The starting design is a nanobody with no reliably modelled position on its target, a bacterial DUF4164 family protein, so its contacts cannot be assigned. Every structure and outcome here is computed, and nothing is measured in a lab.

Target: MGRTLIERRLRDVSDRLKAVARDLAVAEEQLAHFADDADEARLRALVSETPGAEQAHREAQRHAEAMRRHRDELVAEVRQLEAAQDDLLDRLVAAGT

Starting nanobody: EVQLVESGGGLVQPGGSLRLSCAASGFTINSPTIIGWVRRAPGKGEELVAYILLAVGITWYADSVKGRFTISADISKNTAYLQMNSLRVEDTAVYYCARVLFSRGRGITYDYWGQGTLVTVSS

Modelled complex:
Amino acid sequence: MGRTLIERRLRDVSDRLKAVARDLAVAEEQLAHFADDADEARLRALVSETPGAEQAHREAQRHAEAMRRHRDELVAEVRQLEAAQDDLLDRLVAAGT
Amino acid sequence: EVQLVESGGGLVQPGGSLRLSCAASGFTINSPTIIGWVRRAPGKGEELVAYILLAVGITWYADSVKGRFTISADISKNTAYLQMNSLRVEDTAVYYCARVLFSRGRGITYDYWGQGTLVTVSS
Repeated sequence: MGRTLIERRLRDVSDRLKAVARDLAVAEEQLAHFADDADEARLRALVSETPGAEQAHREAQRHAEAMRRHRDELVAEVRQLEAAQDDLLDRLVAAGT
Repeated sequence: EVQLVESGGGLVQPGGSLRLSCAASGFTINSPTIIGWVRRAPGKGEELVAYILLAVGITWYADSVKGRFTISADISKNTAYLQMNSLRVEDTAVYYCARVLFSRGRGITYDYWGQGTLVTVSS
């Protein structure tokens, strides 16, 4: 892989890493909200012991779990992009020697 | 830059239907951001009526519109929609598309708004 191609790929990976990192920061805020909502719904169901409160708890729990899964996918993508960035930087240094 | 542009408002009789559109630019609606519809009527302040977090498949509706309004999105057009059925006089308002943020300790905030589209429900 030539130096010019390595530099182009490094820019693309770095740009994507910035975008995914921004999405992860938003996802962390949203997960915190849905997790708090689920915990509040859990406490309400414990106190009221009605079918309606239990259903609200299950819905809030499902939403928090879906959001957590999405956040975890973004974490994994950030880690993959960071590894790709490190590899391209190593190749660029080697190509310049 | 982030922009949200609403369309589809108008005059309709009670029991009628309208579909609002919100065209987004400067971000993708498939990101972990939330798109919501907020309405303002005279003397009532603002009300968040629906939102969608498309990336995760979460939708939410206020009790006042549940069962009558449906929020949806089309990724290929980067556009969100609010289908409003069984409209009532009480639904008369300016409807805004907004990008919604939930924040621990701060509640709900909106970092970008459209200019609004008027919906009038009247005989």

Numbering is sequential along each chain, with no antibody scheme. Each design is made from the best so far, the incumbent, and compared with it.

Q: Binder Thr33 in CDR1 and Val56 in CDR2 have no assignable partners. What do T33L and V56T do together?

A: Predicted affinity is lower, and the start remains the incumbent. The nanobody still has no settled position, so contacts cannot explain the drop.

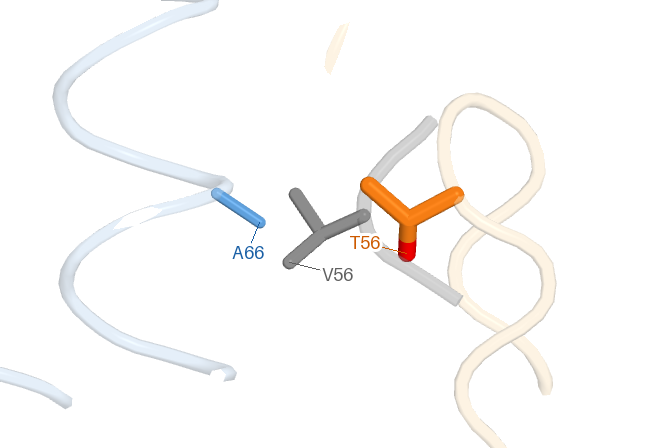
V56T near target Ala66, with the old binder laid onto the new pose, the old side chain gray, the new one orange and the target blue. Throughout, dashed lines are the polar contacts of just the one model drawn; some don't hold up in repeat predictions, and the text doesn't count them.

Q: The partners of binder Ile34 in CDR1 are also unknown. How does I34P, which restricts the backbone, fare?

A: Predicted affinity is about the same. The placement stays uncertain, and the replacement is not kept.

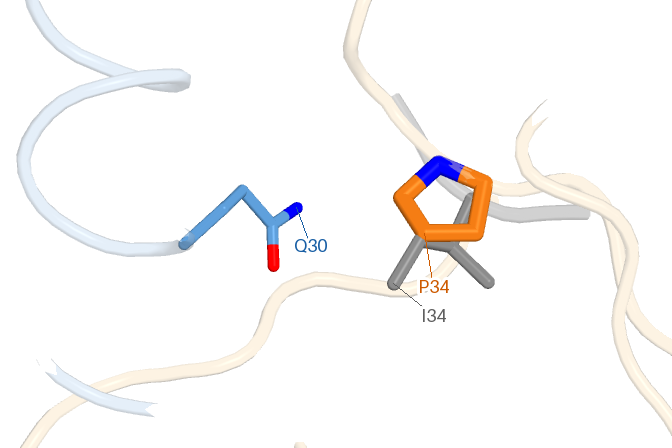
I34P near target Gln30.

Q: R104Y trades a positive charge in the binder's CDR3, with no known partner, for an aromatic ring. What follows?

A: There is little change in computed affinity. No dependable pose appears, and Arg104 stays.

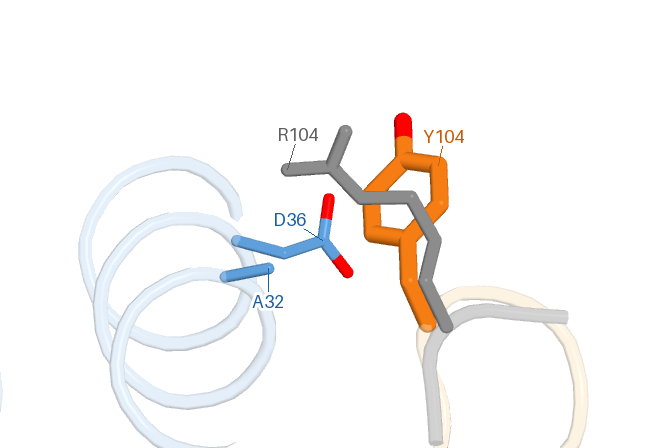
R104Y with target Ala32 and Asp36.

Q: Neither binder Pro32 in CDR1 nor Phe102 in CDR3 can be placed on the target. What if P32N and F102D make both polar?

A: The pair gives lower predicted affinity and is dropped. With no trustworthy pose, the cause remains open.

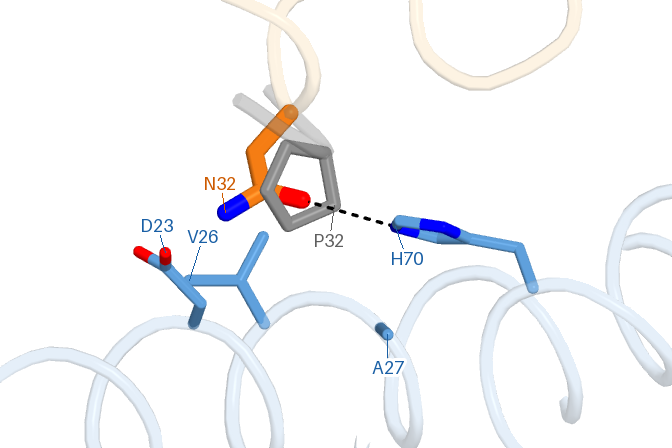
P32N with target Asp23, Val26, Ala27 and His70.

Q: What about P32L with V100N, where binder Val100 in CDR3, like Pro32, has no defined contacts?

A: Modelled affinity is lower, so the start holds. The complex remains unresolved, and the effects of the two replacements cannot be separated.

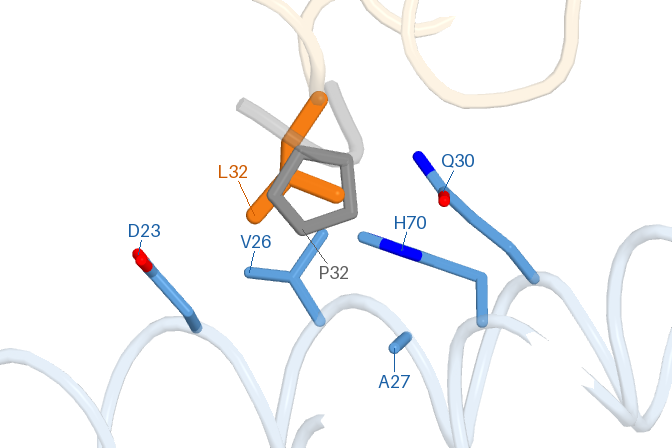
P32L with target Asp23, Val26, Ala27, Gln30 and His70.

Q: T33Y puts a large aromatic side chain in place of binder Thr33, which has no established partner. What happens?

A: Predicted affinity is far higher, and this design becomes the incumbent. The nanobody now takes a well-defined position on the target's helices, with its Tyr33 against target Val26. The ring plausibly covers that hydrophobic side chain better than threonine can. Leucine brings no such gain, though it is tested only alongside V56T.

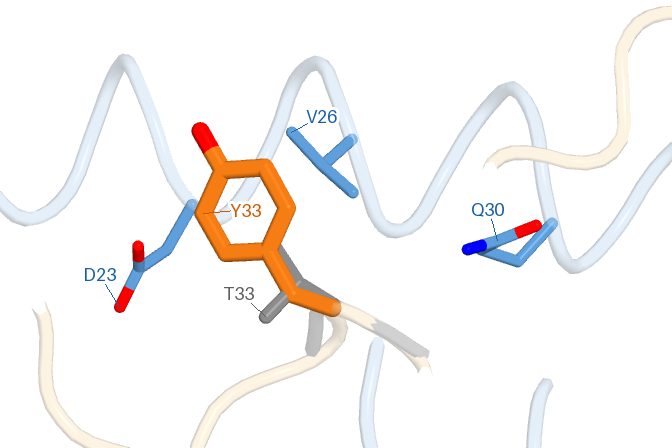
T33Y with target Asp23, Val26 and Gln30.

Q: Binder Ile34 now grazes target Gln30, and Ala55 in CDR2 rests against target His70. What comes of I34P with A55R?

A: The design has higher predicted affinity, and both replacements carry forward. Pro34 still only grazes Gln30, while Arg55 forms a salt bridge with target Asp23.

Contacts shift elsewhere too. Binder Tyr51 takes over from Leu53 on target Phe34, framework Lys66 pairs with target Glu59, and binder Phe102 meets Gln30, while binder Pro32 leaves target Asp23 and Ala27. The gain may come from the new charge pairing or this broader reseating, and neither replacement can claim it alone.

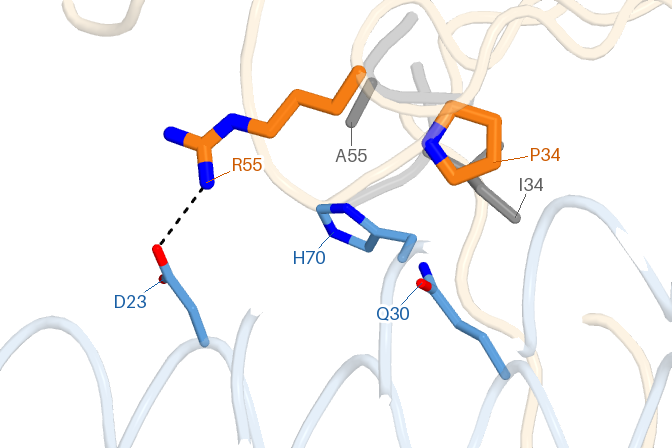
A55R and I34P with target Asp23, Gln30 and His70.

Q: Binder Ile58 in CDR2 lies against target Phe34 and His63. What is the effect of removing one carbon with I58V?

A: Computed affinity comes out lower, and Ile58 stays. Val58 keeps His63 but loses Phe34, although binder Leu53 regains that ring. Isoleucine's extra reach probably lets it span the two target side chains.

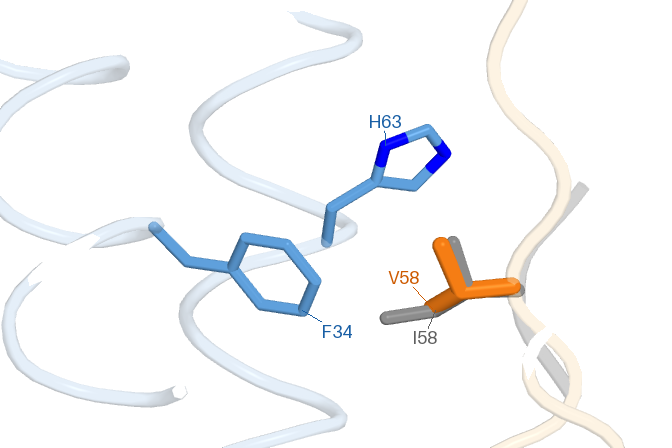
I58V with target Phe34 and His63.

Q: Binder Pro32 touches target Val26 and has a backbone hydrogen bond to Gln30, while binder Phe102 covers target Gln30, His33 and Phe34. How do P32V and F102N compare?

A: They lower the predicted affinity and are set aside. Val32 keeps proline's contacts and adds target Asp23, but Asn102 retains only His33. Despite some gains elsewhere, binder Tyr51, Lys66 and Ile108 lose target Phe34, Glu59 and His33, respectively. A small polar residue may suit this aromatic patch poorly, though Val32 could share the blame.

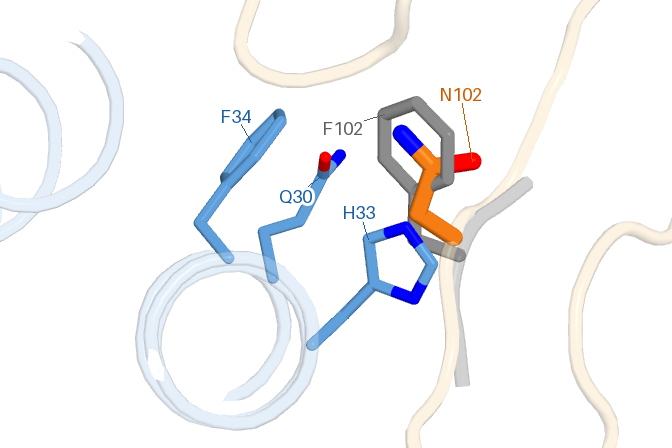
F102N with target Gln30, His33 and Phe34.

Q: With binder Pro32 on target Val26 and Gln30, and binder Ile58 across target Phe34 and His63, what do P32Y and I58T produce?

A: Predicted affinity is far lower, and the incumbent stands. The nanobody no longer has a reliable pose. Shorter, polar threonine may weaken the packing at 58 while tyrosine disturbs CDR1, but there are no contacts to confirm either idea.

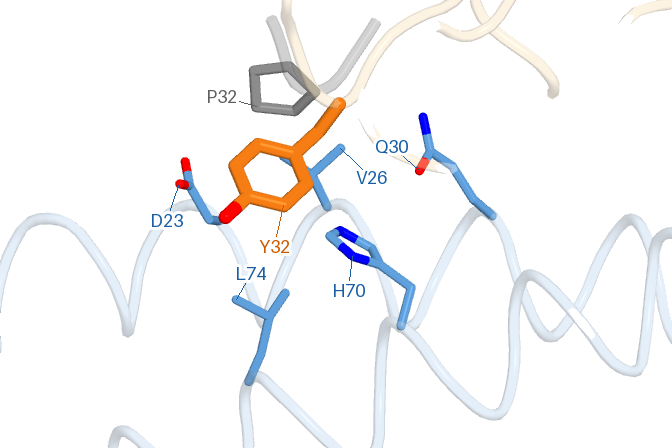
P32Y, with the variant laid onto the earlier design's pose, near target Asp23, Val26, Gln30, His70 and Leu74.

Q: Binder Val56 sits against target Ala66, Met67 and His70, and binder Phe102 against target Gln30, His33 and Phe34. Where do V56P and F102L lead?

A: They lead to higher predicted affinity and a new incumbent. Pro56 keeps valine's partners, and Leu102 holds His33 and Phe34 while releasing Gln30. Binder Leu53 returns to Phe34, binder Ser103 gains a backbone hydrogen bond to His33, and binder Arg104 moves its salt bridge from target Asp36 to Glu29. Smaller but still hydrophobic, leucine may let CDR3 settle closer, and proline may steady CDR2. Their separate shares are unknown.

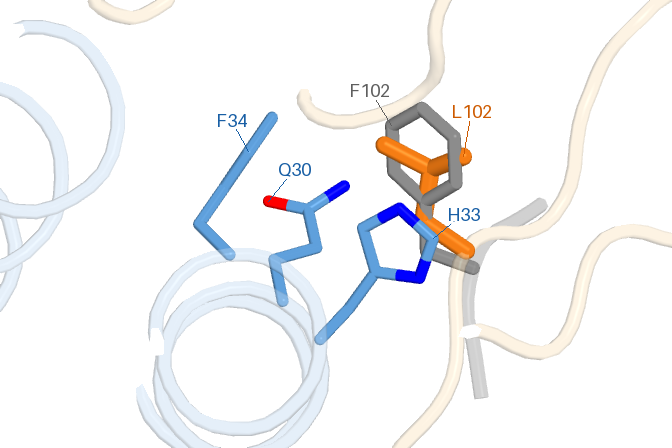
F102L with target Gln30, His33 and Phe34.

Q: Binder Pro32 still meets target Val26 and Gln30, and Thr59 in CDR2 has a backbone hydrogen bond to target His63. What do P32Y and T59E do?

A: Affinity is predicted to be lower, so neither is kept. Tyr32 preserves the Gln30 bond but leaves Val26 for target Asp23 and His70, and Glu59 only brushes His63. The lost Val26 packing may matter, as may the added negative charge.

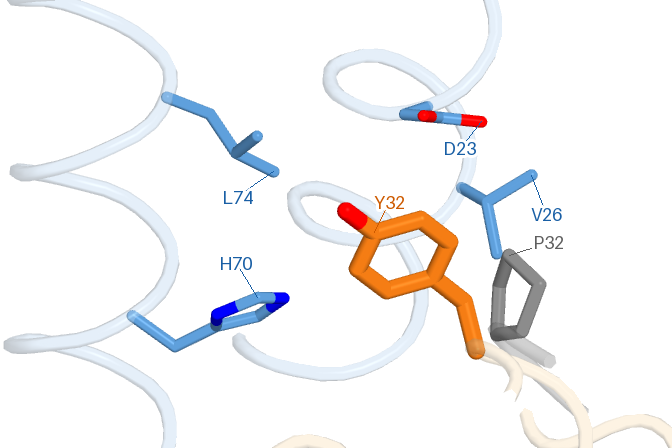
P32Y with target Asp23, Val26, His70 and Leu74.

Q: Binder Leu53 in CDR2 leans on target Phe34, and Gly107 in CDR3 has a backbone hydrogen bond to target His33. How does L53V with G107H turn out?

A: The incumbent stays, because modelled affinity is lower. His107 keeps the backbone bond, but Val53 loses Phe34 and only skims target Gln30 and Met67. Binder Thr59 also loses its bond to target His63, while binder Pro32, Pro34 and Arg55 gain packing. Valine is probably too short to reach Phe34, although a cost from replacing glycine cannot be excluded.

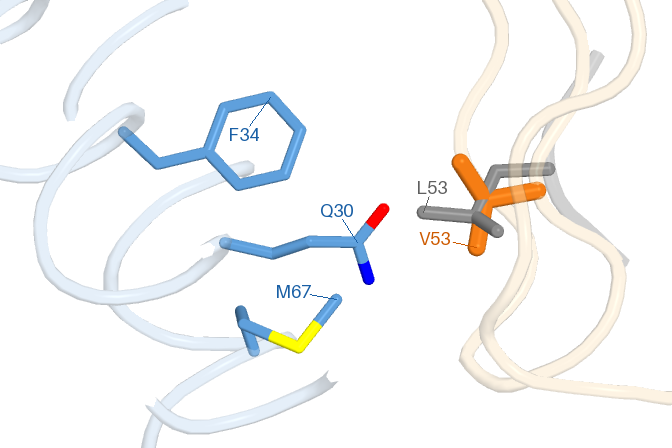
L53V with target Gln30, Phe34 and Met67.

Q: Binder Gly105 in CDR3 has a backbone hydrogen bond to target Asp36, and binder Pro32 contacts target Val26 and Gln30. What results from P32H with G105K?

A: Lower predicted affinity results, and the pair is discarded. His32 keeps proline's contacts and adds hydrogen bonds to target Asp23 and His70, but Lys105 finds no stable partner. Binder Ser103 and Arg104 lose their backbone bonds to target His33 and Glu29 while gaining other polar contacts, and binder Pro56 leaves target Ala66. Glycine may permit a CDR3 turn that is worth more than the added bonds.

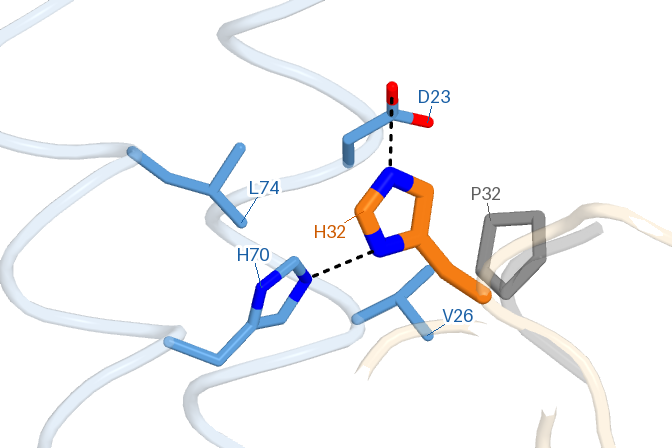
P32H with target Asp23, Val26, His70 and Leu74.

Q: Binder Leu102 nestles against target His33 and Phe34. What does L102Y do by itself?

A: It makes predicted affinity far lower, and leucine stays. Tyr102 touches both residues and target Gln30 as well, but its CDR3 neighbours suffer. Ser103 and Gly105 lose their backbone bonds to target His33 and Asp36, and Arg104 loses its salt bridge to target Glu29. The bulky ring likely displaces the loop, which fits the gain seen when Phe102 gives way to leucine.

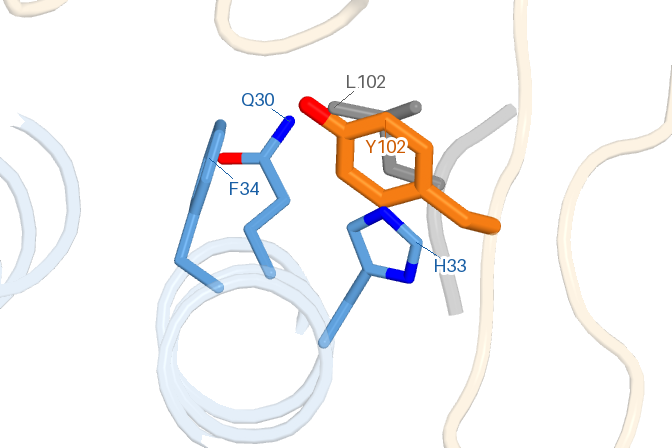
L102Y with target Gln30, His33 and Phe34.

Q: Binder Thr59 has its backbone bond to target His63. What happens when T59S removes a methyl group?

A: Computed affinity is essentially unchanged, and Thr59 is retained. Ser59 makes only slight contact with His63, suggesting that the bond contributes little.

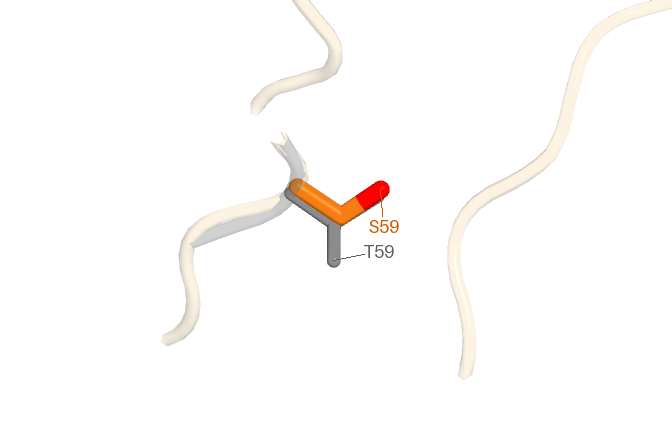
T59S, with no target residue close enough to be drawn.

Q: Binder Arg55 forms a salt bridge with target Asp23, while binder Ser103 touches target Glu29 and has a backbone bond to His33. What do the charge reversal R55E and the conservative S103T yield?

A: Predicted affinity stays about level, and the incumbent is kept. Thr103 preserves serine's contacts, while Glu55 loses the salt bridge and only grazes target His70. The bridge therefore seems dispensable, unless Thr103 offsets its loss.

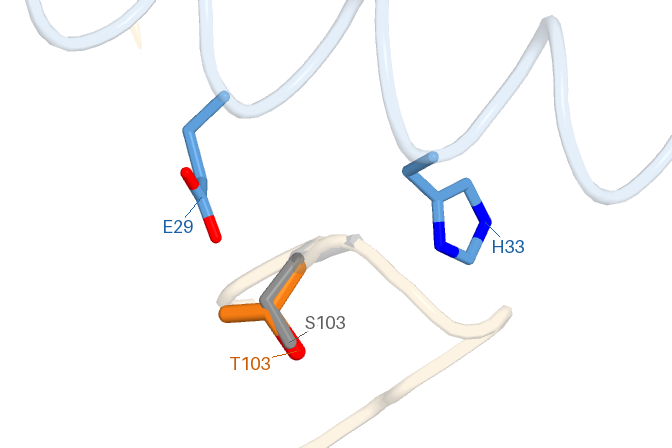
S103T with target Glu29 and His33.

The best design overall carries T33Y, I34P, A55R, V56P and F102L, with a confidently modelled interface and far higher predicted affinity than the start.

Its sequence: EVQLVESGGGLVQPGGSLRLSCAASGFTINSPYPIGWVRRAPGKGEELVAYILLRPGITWYADSVKGRFTISADISKNTAYLQMNSLRVEDTAVYYCARVLLSRGRGITYDYWGQGTLVTVSS

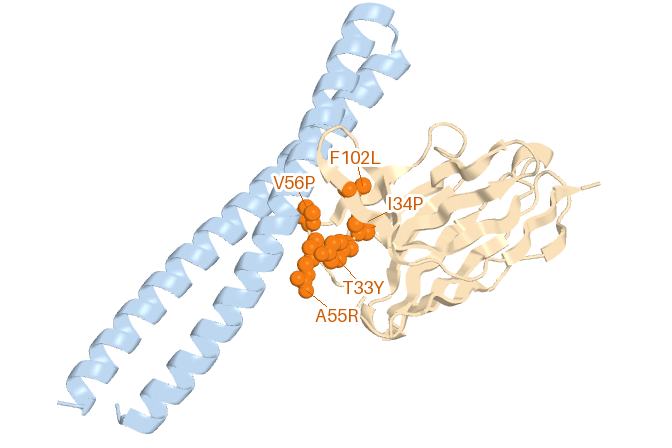
The whole final complex, with the target pale blue, the binder pale orange and the side chains that differ from the start as orange spheres.

The predictions favor a binder that covers the hydrophobic and aromatic side chains on these helices with residues of well-matched size. The clearest case is binder Tyr33 on target Val26. Around target Phe34, they favor keeping binder Tyr51, Leu53 and Ile58, with the need for length best shown at 58. Binder Pro56 fits against target Ala66, Met67 and His70, and position 102 does best with leucine against target His33 and Phe34.

They also favor a CDR3 that lies close enough for backbone hydrogen bonds to target Glu29, His33 and Asp36, with glycines at 105 and 107, and with Arg104 and Arg106 paired to target Glu29 and Asp37. The charge at binder position 55 and the methyl group at 59 appear to matter less.

The predictions disfavor tyrosine at binder position 102 and shortening Ile58. On the weaker evidence of paired replacements, they also disfavor small polar residues at 102, shortening Leu53, replacing those CDR3 glycines, and giving up Pro32, even for a side chain that makes more contacts.